# Side-chain replacements in a nanobody against a ChrR-like cupin

The target was a ChrR-like cupin domain-containing protein, or possibly one domain of it: MAKLYRLVSFLTLVAPTAGAEHGGMSETLEGPETPGYTWSELATAPSRALFPGIRLRPLWVGDNGASAQVVEIDPGACWEGIDVHEPGPEEVYVVSGTFNDGARDYPAGTFIHAPAGSWHVPQSRTGCVLFVFYPEG

The starting nanobody: QVQLVESGGGLVQPGGRLRLSCAASGFTFSSFAVQWYRQSPGTERELVAAISRSGRVLDYGDSVKGRFTISRDNAKTTVYLEMNSLKPEDTATYYCSAQRNKLAYWGRGTQVTVSS

The two are predicted to dock like this:
């Protein structure tokens, strides 16, 4: 947009430096350092059995007790009892397969908000993988 | 140390009444929902009643609706199950479970036997 051919003696102080060519051969832009970032890879996250055919893999726990995890349900597996959402809501995303809450099926790509105090019976005929987030602990 | 201790079970005749208690210690009881489950030998465990952390009844099992009442006293860290009009089919070990999201604690159970 603006031309950069203005007077060399004055405008070189305001012209962009040669930083546009410092990045070597990569076509990606550099980002800031990410202090305070943490991350987990699902493949290396420890697995905890909840029930036969149902596992939980913790990913993250936040300062206020918020947490994120993956729940894996094998084909035909069903929660043994009810799953009550306390103290806060449960946010669920169906990563793969079909999730059934005891009342209806949710295919992959479905987001579910479960209000605080609600409950369901997690199960799956096909097997499924769920991302589960507790924003309020 | 976390504990849930059920009490109040026993032998009772058909049509009788019992009151079960589940006393909790070692955790913040008022942050947990509580459920009563029961199981007879050779059967799957079944939900009897569930109550929210604030004392709202969440559900009753179909076979006990109208006969059983769940309640809680957060000041005494205790949940109750009032069982009326008991039938031989109610014979089971009764367990309480305290649940906060995917975290659950279980008691050891108390036996209820309904028999002439």
């Amino acid at each position: 947009m603006a031309k950069l051919y203005r007077l060399v003696s004055f405008l070189t102080l305001v012209a962009p430096t040669a930083g546009a060519e410092h990045g070597g051969m990569s076509e990606t832009l550099e980002g800031p350092e990410t202090p305070g970032y943490t991350w987990s890879e699902l493949a290396t996250a420890p697995s905890r059995a909840l029930f036969p055919g149902i596992r939980l893999r913790p990913l993250w726990v936040g300062d206020n007790g918020a947490s994120a995890q993956v729940v894996e349900i094998d084909p035909g597996a069903c929660w043994e009892g009810i799953d009550v959402h306390e103290p806060g809501p449960e946010e669920v995303y169906v990563v793969s397969g079909t999730f059934n809450d005891g009342a209806r099926d949710y295919p992959a790509g479905t987001f579910i908000h479960a209000p605080a105090g609600s409950w369901h019976v997690p199960q799956s005929r096909t097997g499924c993988v769920l991302f589960v987030f507790y924003p309020e602990g | 140390q976390v504990q849930l201790v059920e009490s109040g079970g026993g032998l009772v005749q058909p049509g009788g009444r019992l009151r079960l208690s589940c006393a909790a210690s070692g955790f913040t009881f008022s942050s947990f929902a509580v459920q009563w489950y029961r199981q007879s030998p050779g059967t799957e465990r079944e939900l009897v009643a569930a109550i929210s952390r604030s004392g709202r009844v969440l559900d009753y099992g179909d076979s006990v609706k109208g006969r059983f009442t769940i309640s809680r006293d957060n000041a005494k860290t205790t949940v109750y199950l009032e069982m009326n009009s008991l039938k031989p089919e109610d014979t089971a070990t009764y367990y309480c479970s305290a649940q906060r999201n995917k975290l659950a604690y279980w008691g050891r159970g108390t036996q209820v036997t309904v028999s002439s």

The site combined target loop residues 79–82 and 86–89 with strand residues including D83, V84, E90, W119 and Y134, offering both acidic and hydrophobic surfaces. Numbering is sequential along each chain, with no antibody scheme. All structures and binding outcomes here came from computational prediction and were not measured.

## Around target I82 and V84

The first mutant, Q35I, replaced a CDR1 glutamine that lay against target I82. Predicted binding was essentially unchanged, so Q35 stayed. Isoleucine made the same contact, suggesting that the amide mattered little, while binder Q99 lost a hydrogen bond to the target's V84 backbone.

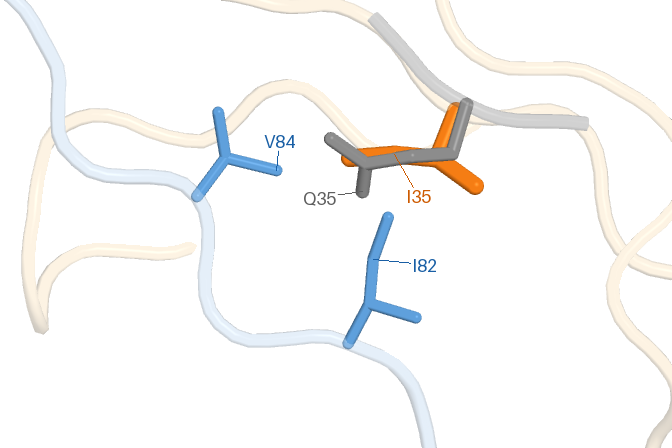
Q35I beside target I82 and V84, with the old side chain gray, the new one orange and target residues blue. Dashes in these pictures mark polar contacts in a single prediction; the discussion ignores those that don't recur across predictions.

In A33V/Q99H, the original alanine touched target V84 and E86, and the glutamine hydrogen-bonded to target D83 and the I82 and V84 backbone. The pair came out far behind in the prediction, with no reliable binding mode. Valine may have crowded the surface, or histidine's rigid ring may have missed the glutamine's partners.

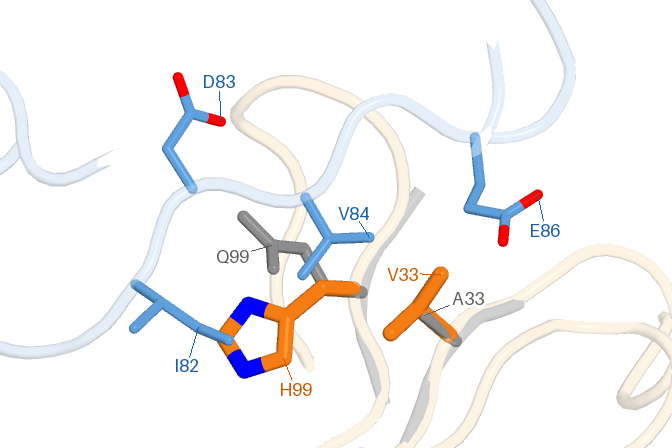
A33V/Q99H overlaid on the earlier pose, with target I82, D83, V84 and E86.

## CDR2 and CDR3 at the target's E86 loop

R53S/N101Y changed an arginine that formed a salt bridge with target E86 and touched P87, and an asparagine that touched target Y134 and hydrogen-bonded to the E86 and G137 backbone. Predicted binding was improved, and this became the best design so far.

S53 hydrogen-bonded to target E86. Y101 kept the backbone pairing with E86, lay across target E86, P87, G88, Y134 and G137, and hydrogen-bonded to the G88 backbone. Proline and glycine leave surfaces that a flat ring can cover well, which may explain the gain, although neither replacement was tested alone.

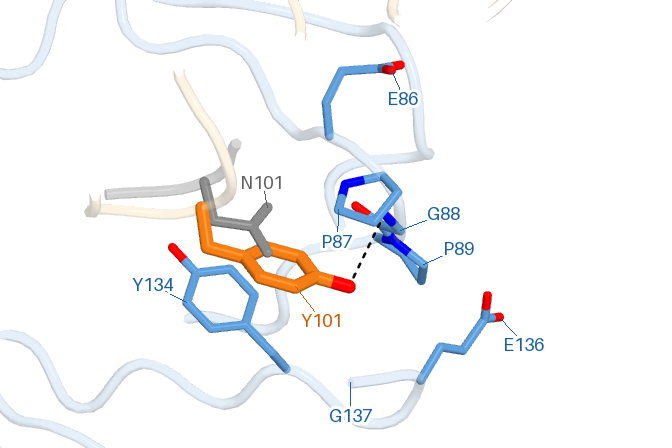
N101Y with target E86–P89, Y134, E136 and G137.

D59E/Y101L altered that tyrosine and an aspartate resting on target W119. The calculation strongly disfavored it and could not place the nanobody with confidence. Leucine lacks the ring and hydroxyl, though the longer acid at 59 could also have contributed.

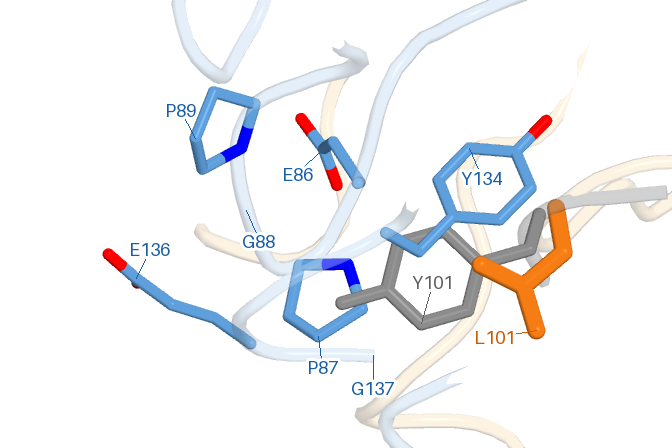
Y101L with target E86–P89, Y134, E136 and G137.

S53N/Y101L paired the same leucine with a change to the serine bonded to target E86. It was predicted to bind far more weakly, again without a dependable pose. The shared leucine was the simplest suspect, but it was never isolated.

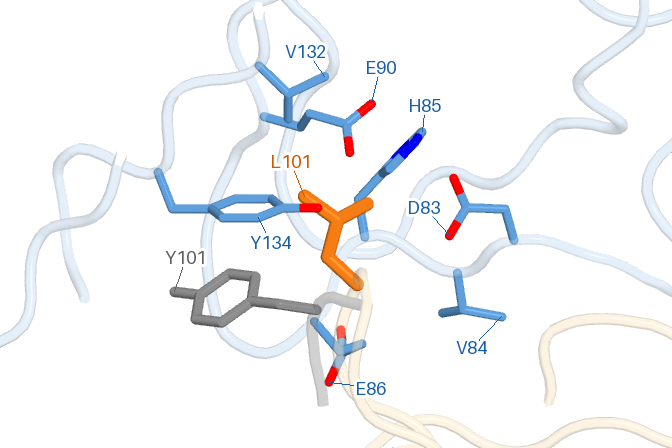
Y101L overlaid on the earlier pose, with target D83–E86, E90, V132 and Y134.

R56E/Y101N restored the original asparagine in place of the loop-covering tyrosine and reversed the charge of an arginine that by then only grazed target A116 and G117. Predicted binding was greatly reduced. N101 regained its earlier hydrogen bonds but left target P87 and G88 uncovered, and binder E56 found no stable partner. Lost coverage was a plausible cause, as was extra negative charge near an acidic site.

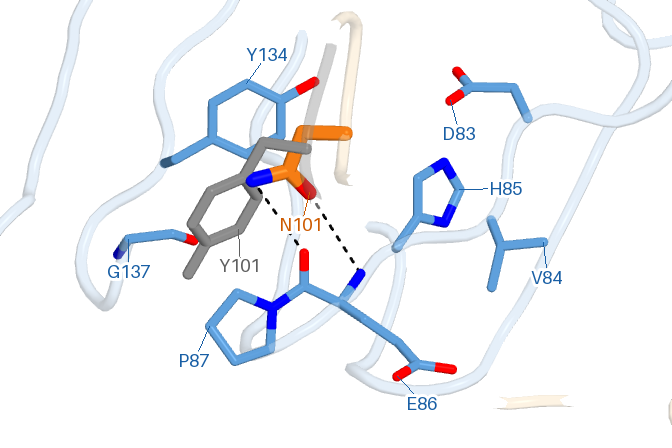
Y101N with target D83–P87, Y134 and G137.

## The pocket at target D83 and E90

K102I replaced a lysine that ran along target L56, W79 and Y134, hydrogen-bonded to Y134 and formed salt bridges with D83 and E90. This mutant came out behind in the prediction. Isoleucine kept the hydrophobic contacts and added target L50, but lost the polar bonds. The pocket appeared to suit lysine's combination of a greasy stem and a charged tip.

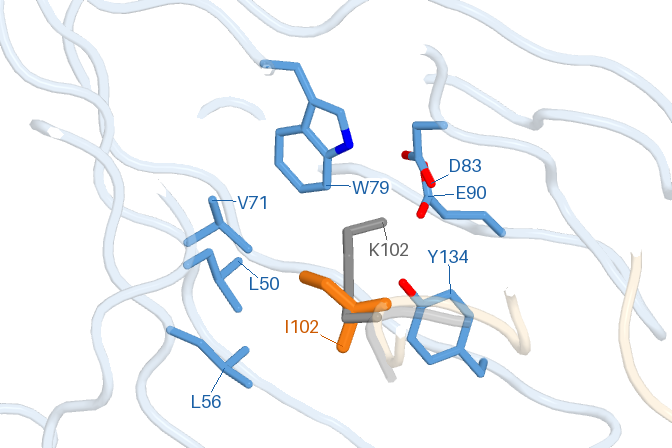
K102I with target L50, L56, V71, W79, D83, E90 and Y134.

## The target's V84 patch and the CDR3 contacts

R56Q/L58R changed the arginine at the edge of target A116 and G117 and a leucine seated on target V84. It was expected to hurt badly, and no trustworthy complex emerged. A long, charged side chain would probably be a poor partner for valine.

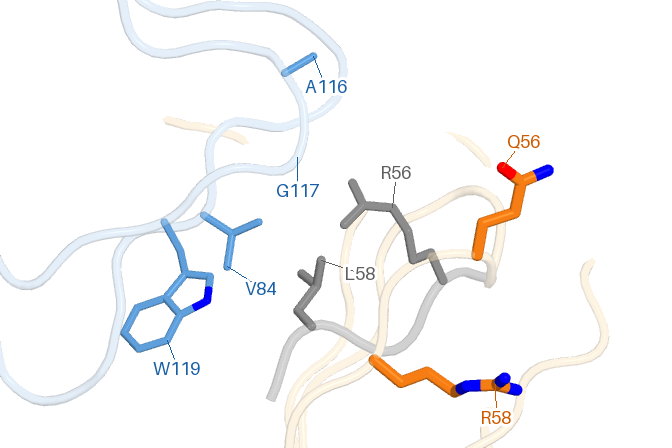
R56Q/L58R overlaid on the earlier pose, with target V84, A116, G117 and W119.

A50R/Y101D replaced an alanine that brushed target I82, along with the tyrosine on the E86 loop. The prediction put it far behind and left its placement uncertain. Arginine may have lacked room, while aspartate would have brought a negative charge near target E86.

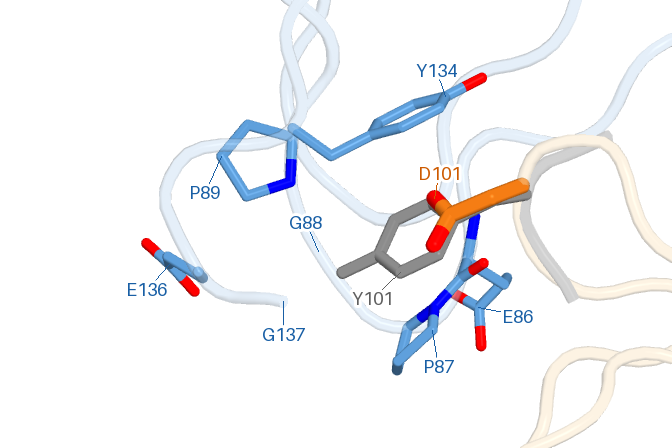
Y101D overlaid on the earlier pose, with target E86–P89, Y134, E136 and G137.

L58M/Y101I kept hydrophobic residues at the contacts with target V84 and the E86 loop. Predicted binding fell sharply, with no convincing pose. Hydrophobicity alone seemed insufficient, perhaps because shape mattered at one or both positions.

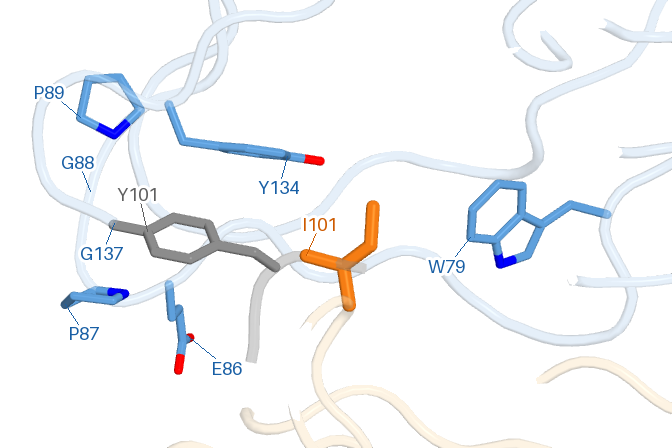
Y101I with target W79, E86–P89, Y134 and G137.

Y101V/K102Y changed both the tyrosine over target P87 and the lysine paired with target D83 and E90. It was heavily disfavored by the calculation, which settled on no clear arrangement. Valine likely covered too little of the loop, and tyrosine could not supply the lysine's charge.

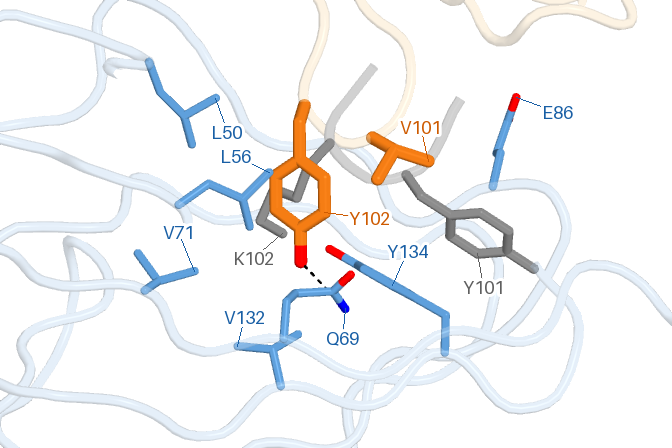
Y101V/K102Y with target L50, L56, Q69, V71, E86, V132 and Y134.

L58R alone replaced the leucine on target V84. The mutant was predicted to bind much more weakly and could not be docked reliably. This replacement was therefore enough to account for the R56Q/L58R result, probably by disrupting a close hydrophobic fit.

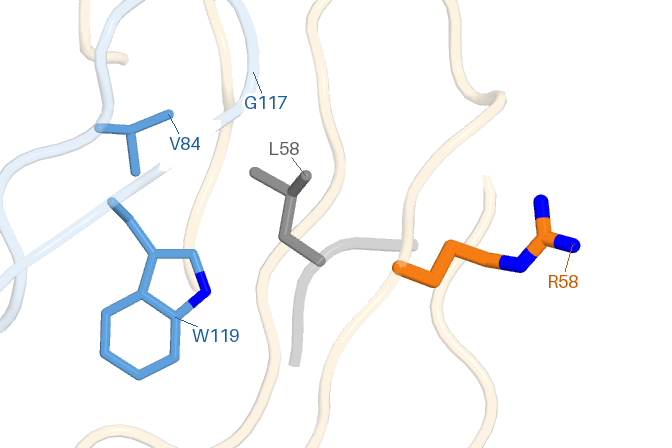
L58R overlaid on the earlier pose, with target V84, G117 and W119.

L58S/K102P changed the same leucine and the lysine reaching target D83 and E90. It landed far behind in the prediction, its pose unresolved. Serine offered little hydrophobic surface, and proline would have removed the salt bridges and constrained the CDR3 backbone.

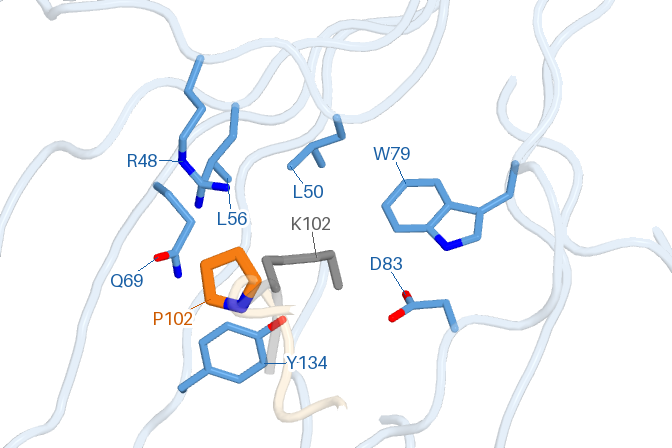
K102P overlaid on the earlier pose, with target R48, L50, L56, Q69, W79, D83 and Y134.

## The rim at target F51

A104L enlarged a CDR3 alanine that had no consistent contact with the target. It was favored by the calculation and became the best design so far. Leucine reached target F51, although binder Q35 lost touch with target I82. Covering an aromatic surface beyond alanine's reach was the likely benefit.

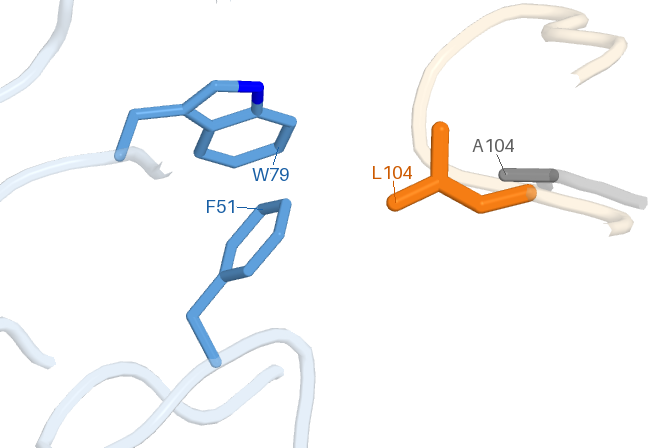
A104L with target F51 and W79.

L58T/L104Y replaced the leucines on target V84 and F51, respectively. Predicted binding was much reduced, and the model gave no credible complex. Threonine may have been too short and polar, or tyrosine too bulky.

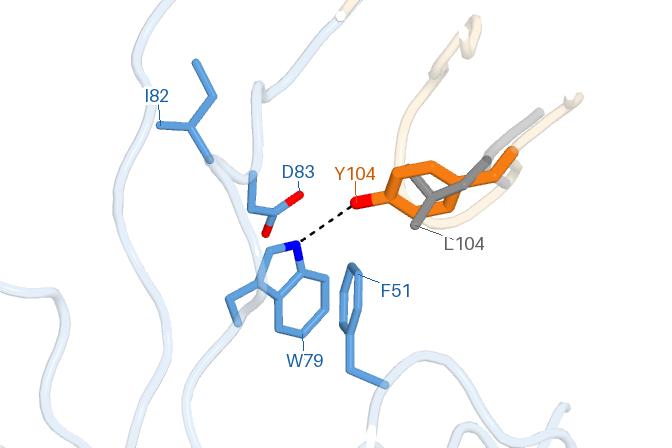
L104Y with target F51, W79, I82 and D83.

Q99H/L104D changed the glutamine bonded to target D83 and the V84 backbone, plus the leucine on target F51. The pair was expected to hurt severely, and its binding mode was uncertain. Histidine may again have fitted poorly, and aspartate is an unlikely partner for a phenyl ring.

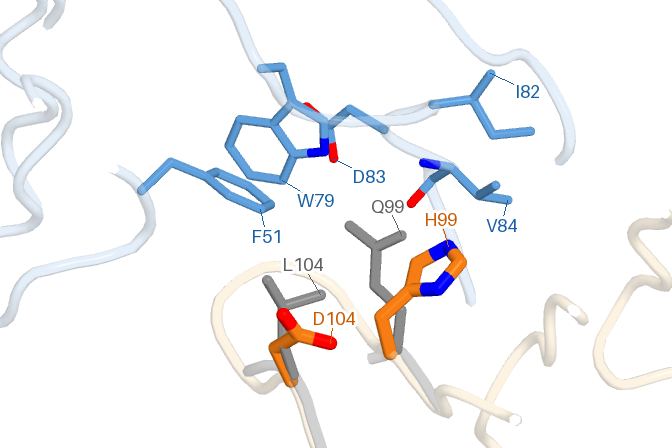
Q99H/L104D overlaid on the earlier pose, with target F51, W79, I82, D83 and V84.

## The CDR2 edge near target P87

S52G/S54R replaced a serine that skimmed target E86 and another with no lasting target contact. This mutant came out ahead in the prediction and was kept. G52 still only skimmed E86, and R54 just reached target P87, so the contacts did not explain the gain. Loop flexibility or added positive charge might have helped.

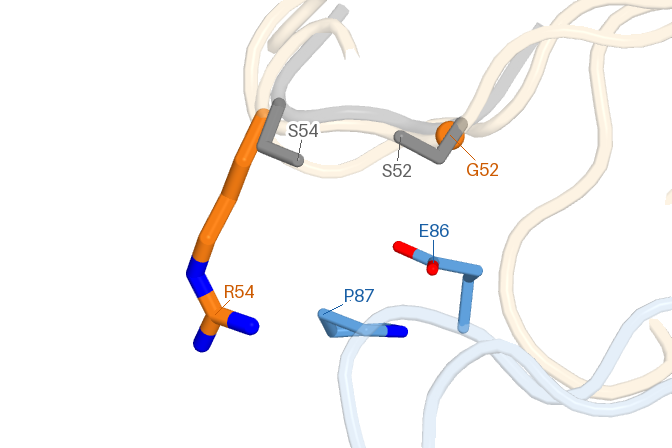
S52G/S54R with target E86 and P87.

## The whole interface

The best design overall carried S52G/R53S/S54R/N101Y/A104L. It had a confidently modelled interface and was predicted to bind far more tightly than the starting nanobody.

Its sequence: QVQLVESGGGLVQPGGRLRLSCAASGFTFSSFAVQWYRQSPGTERELVAAIGSRGRVLDYGDSVKGRFTISRDNAKTTVYLEMNSLKPEDTATYYCSAQRYKLLYWGRGTQVTVSS

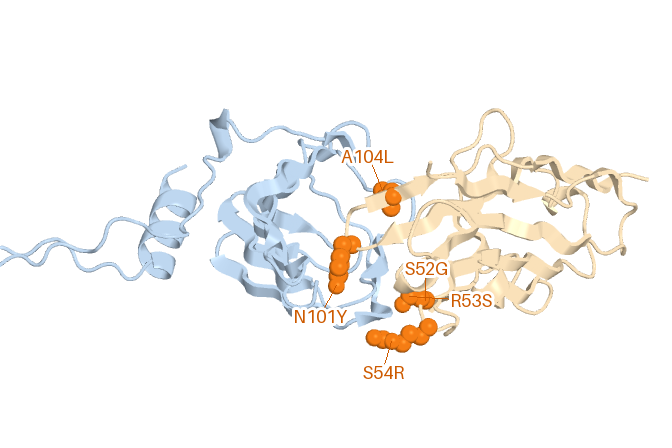
The final complex, with the target pale blue, the binder pale orange and side chains differing from the start as orange spheres.

The predictions favored a binder with lysine at 102 to reach target D83 and E90, and medium-sized hydrophobic residues at 58 and 104 to cover target V84 and F51. Single replacements supported each of these positions. They also favored tyrosine at 101 across target P87 and G88, serine at 53 beside target E86 and glutamine at 99 against target D83 and V84, though that evidence came only from paired replacements. Binder Y37, L47 and A33 supported the target's 81–86 stretch, and binder D59 rested on target W119.

The clearest things to avoid, by these predictions, were arginine at 58 and trading the charge at 102 for a purely hydrophobic side chain. Pairs that removed the ring at 101, put histidine at 99 or moved away from leucine at 58 or 104 were also consistently disfavored.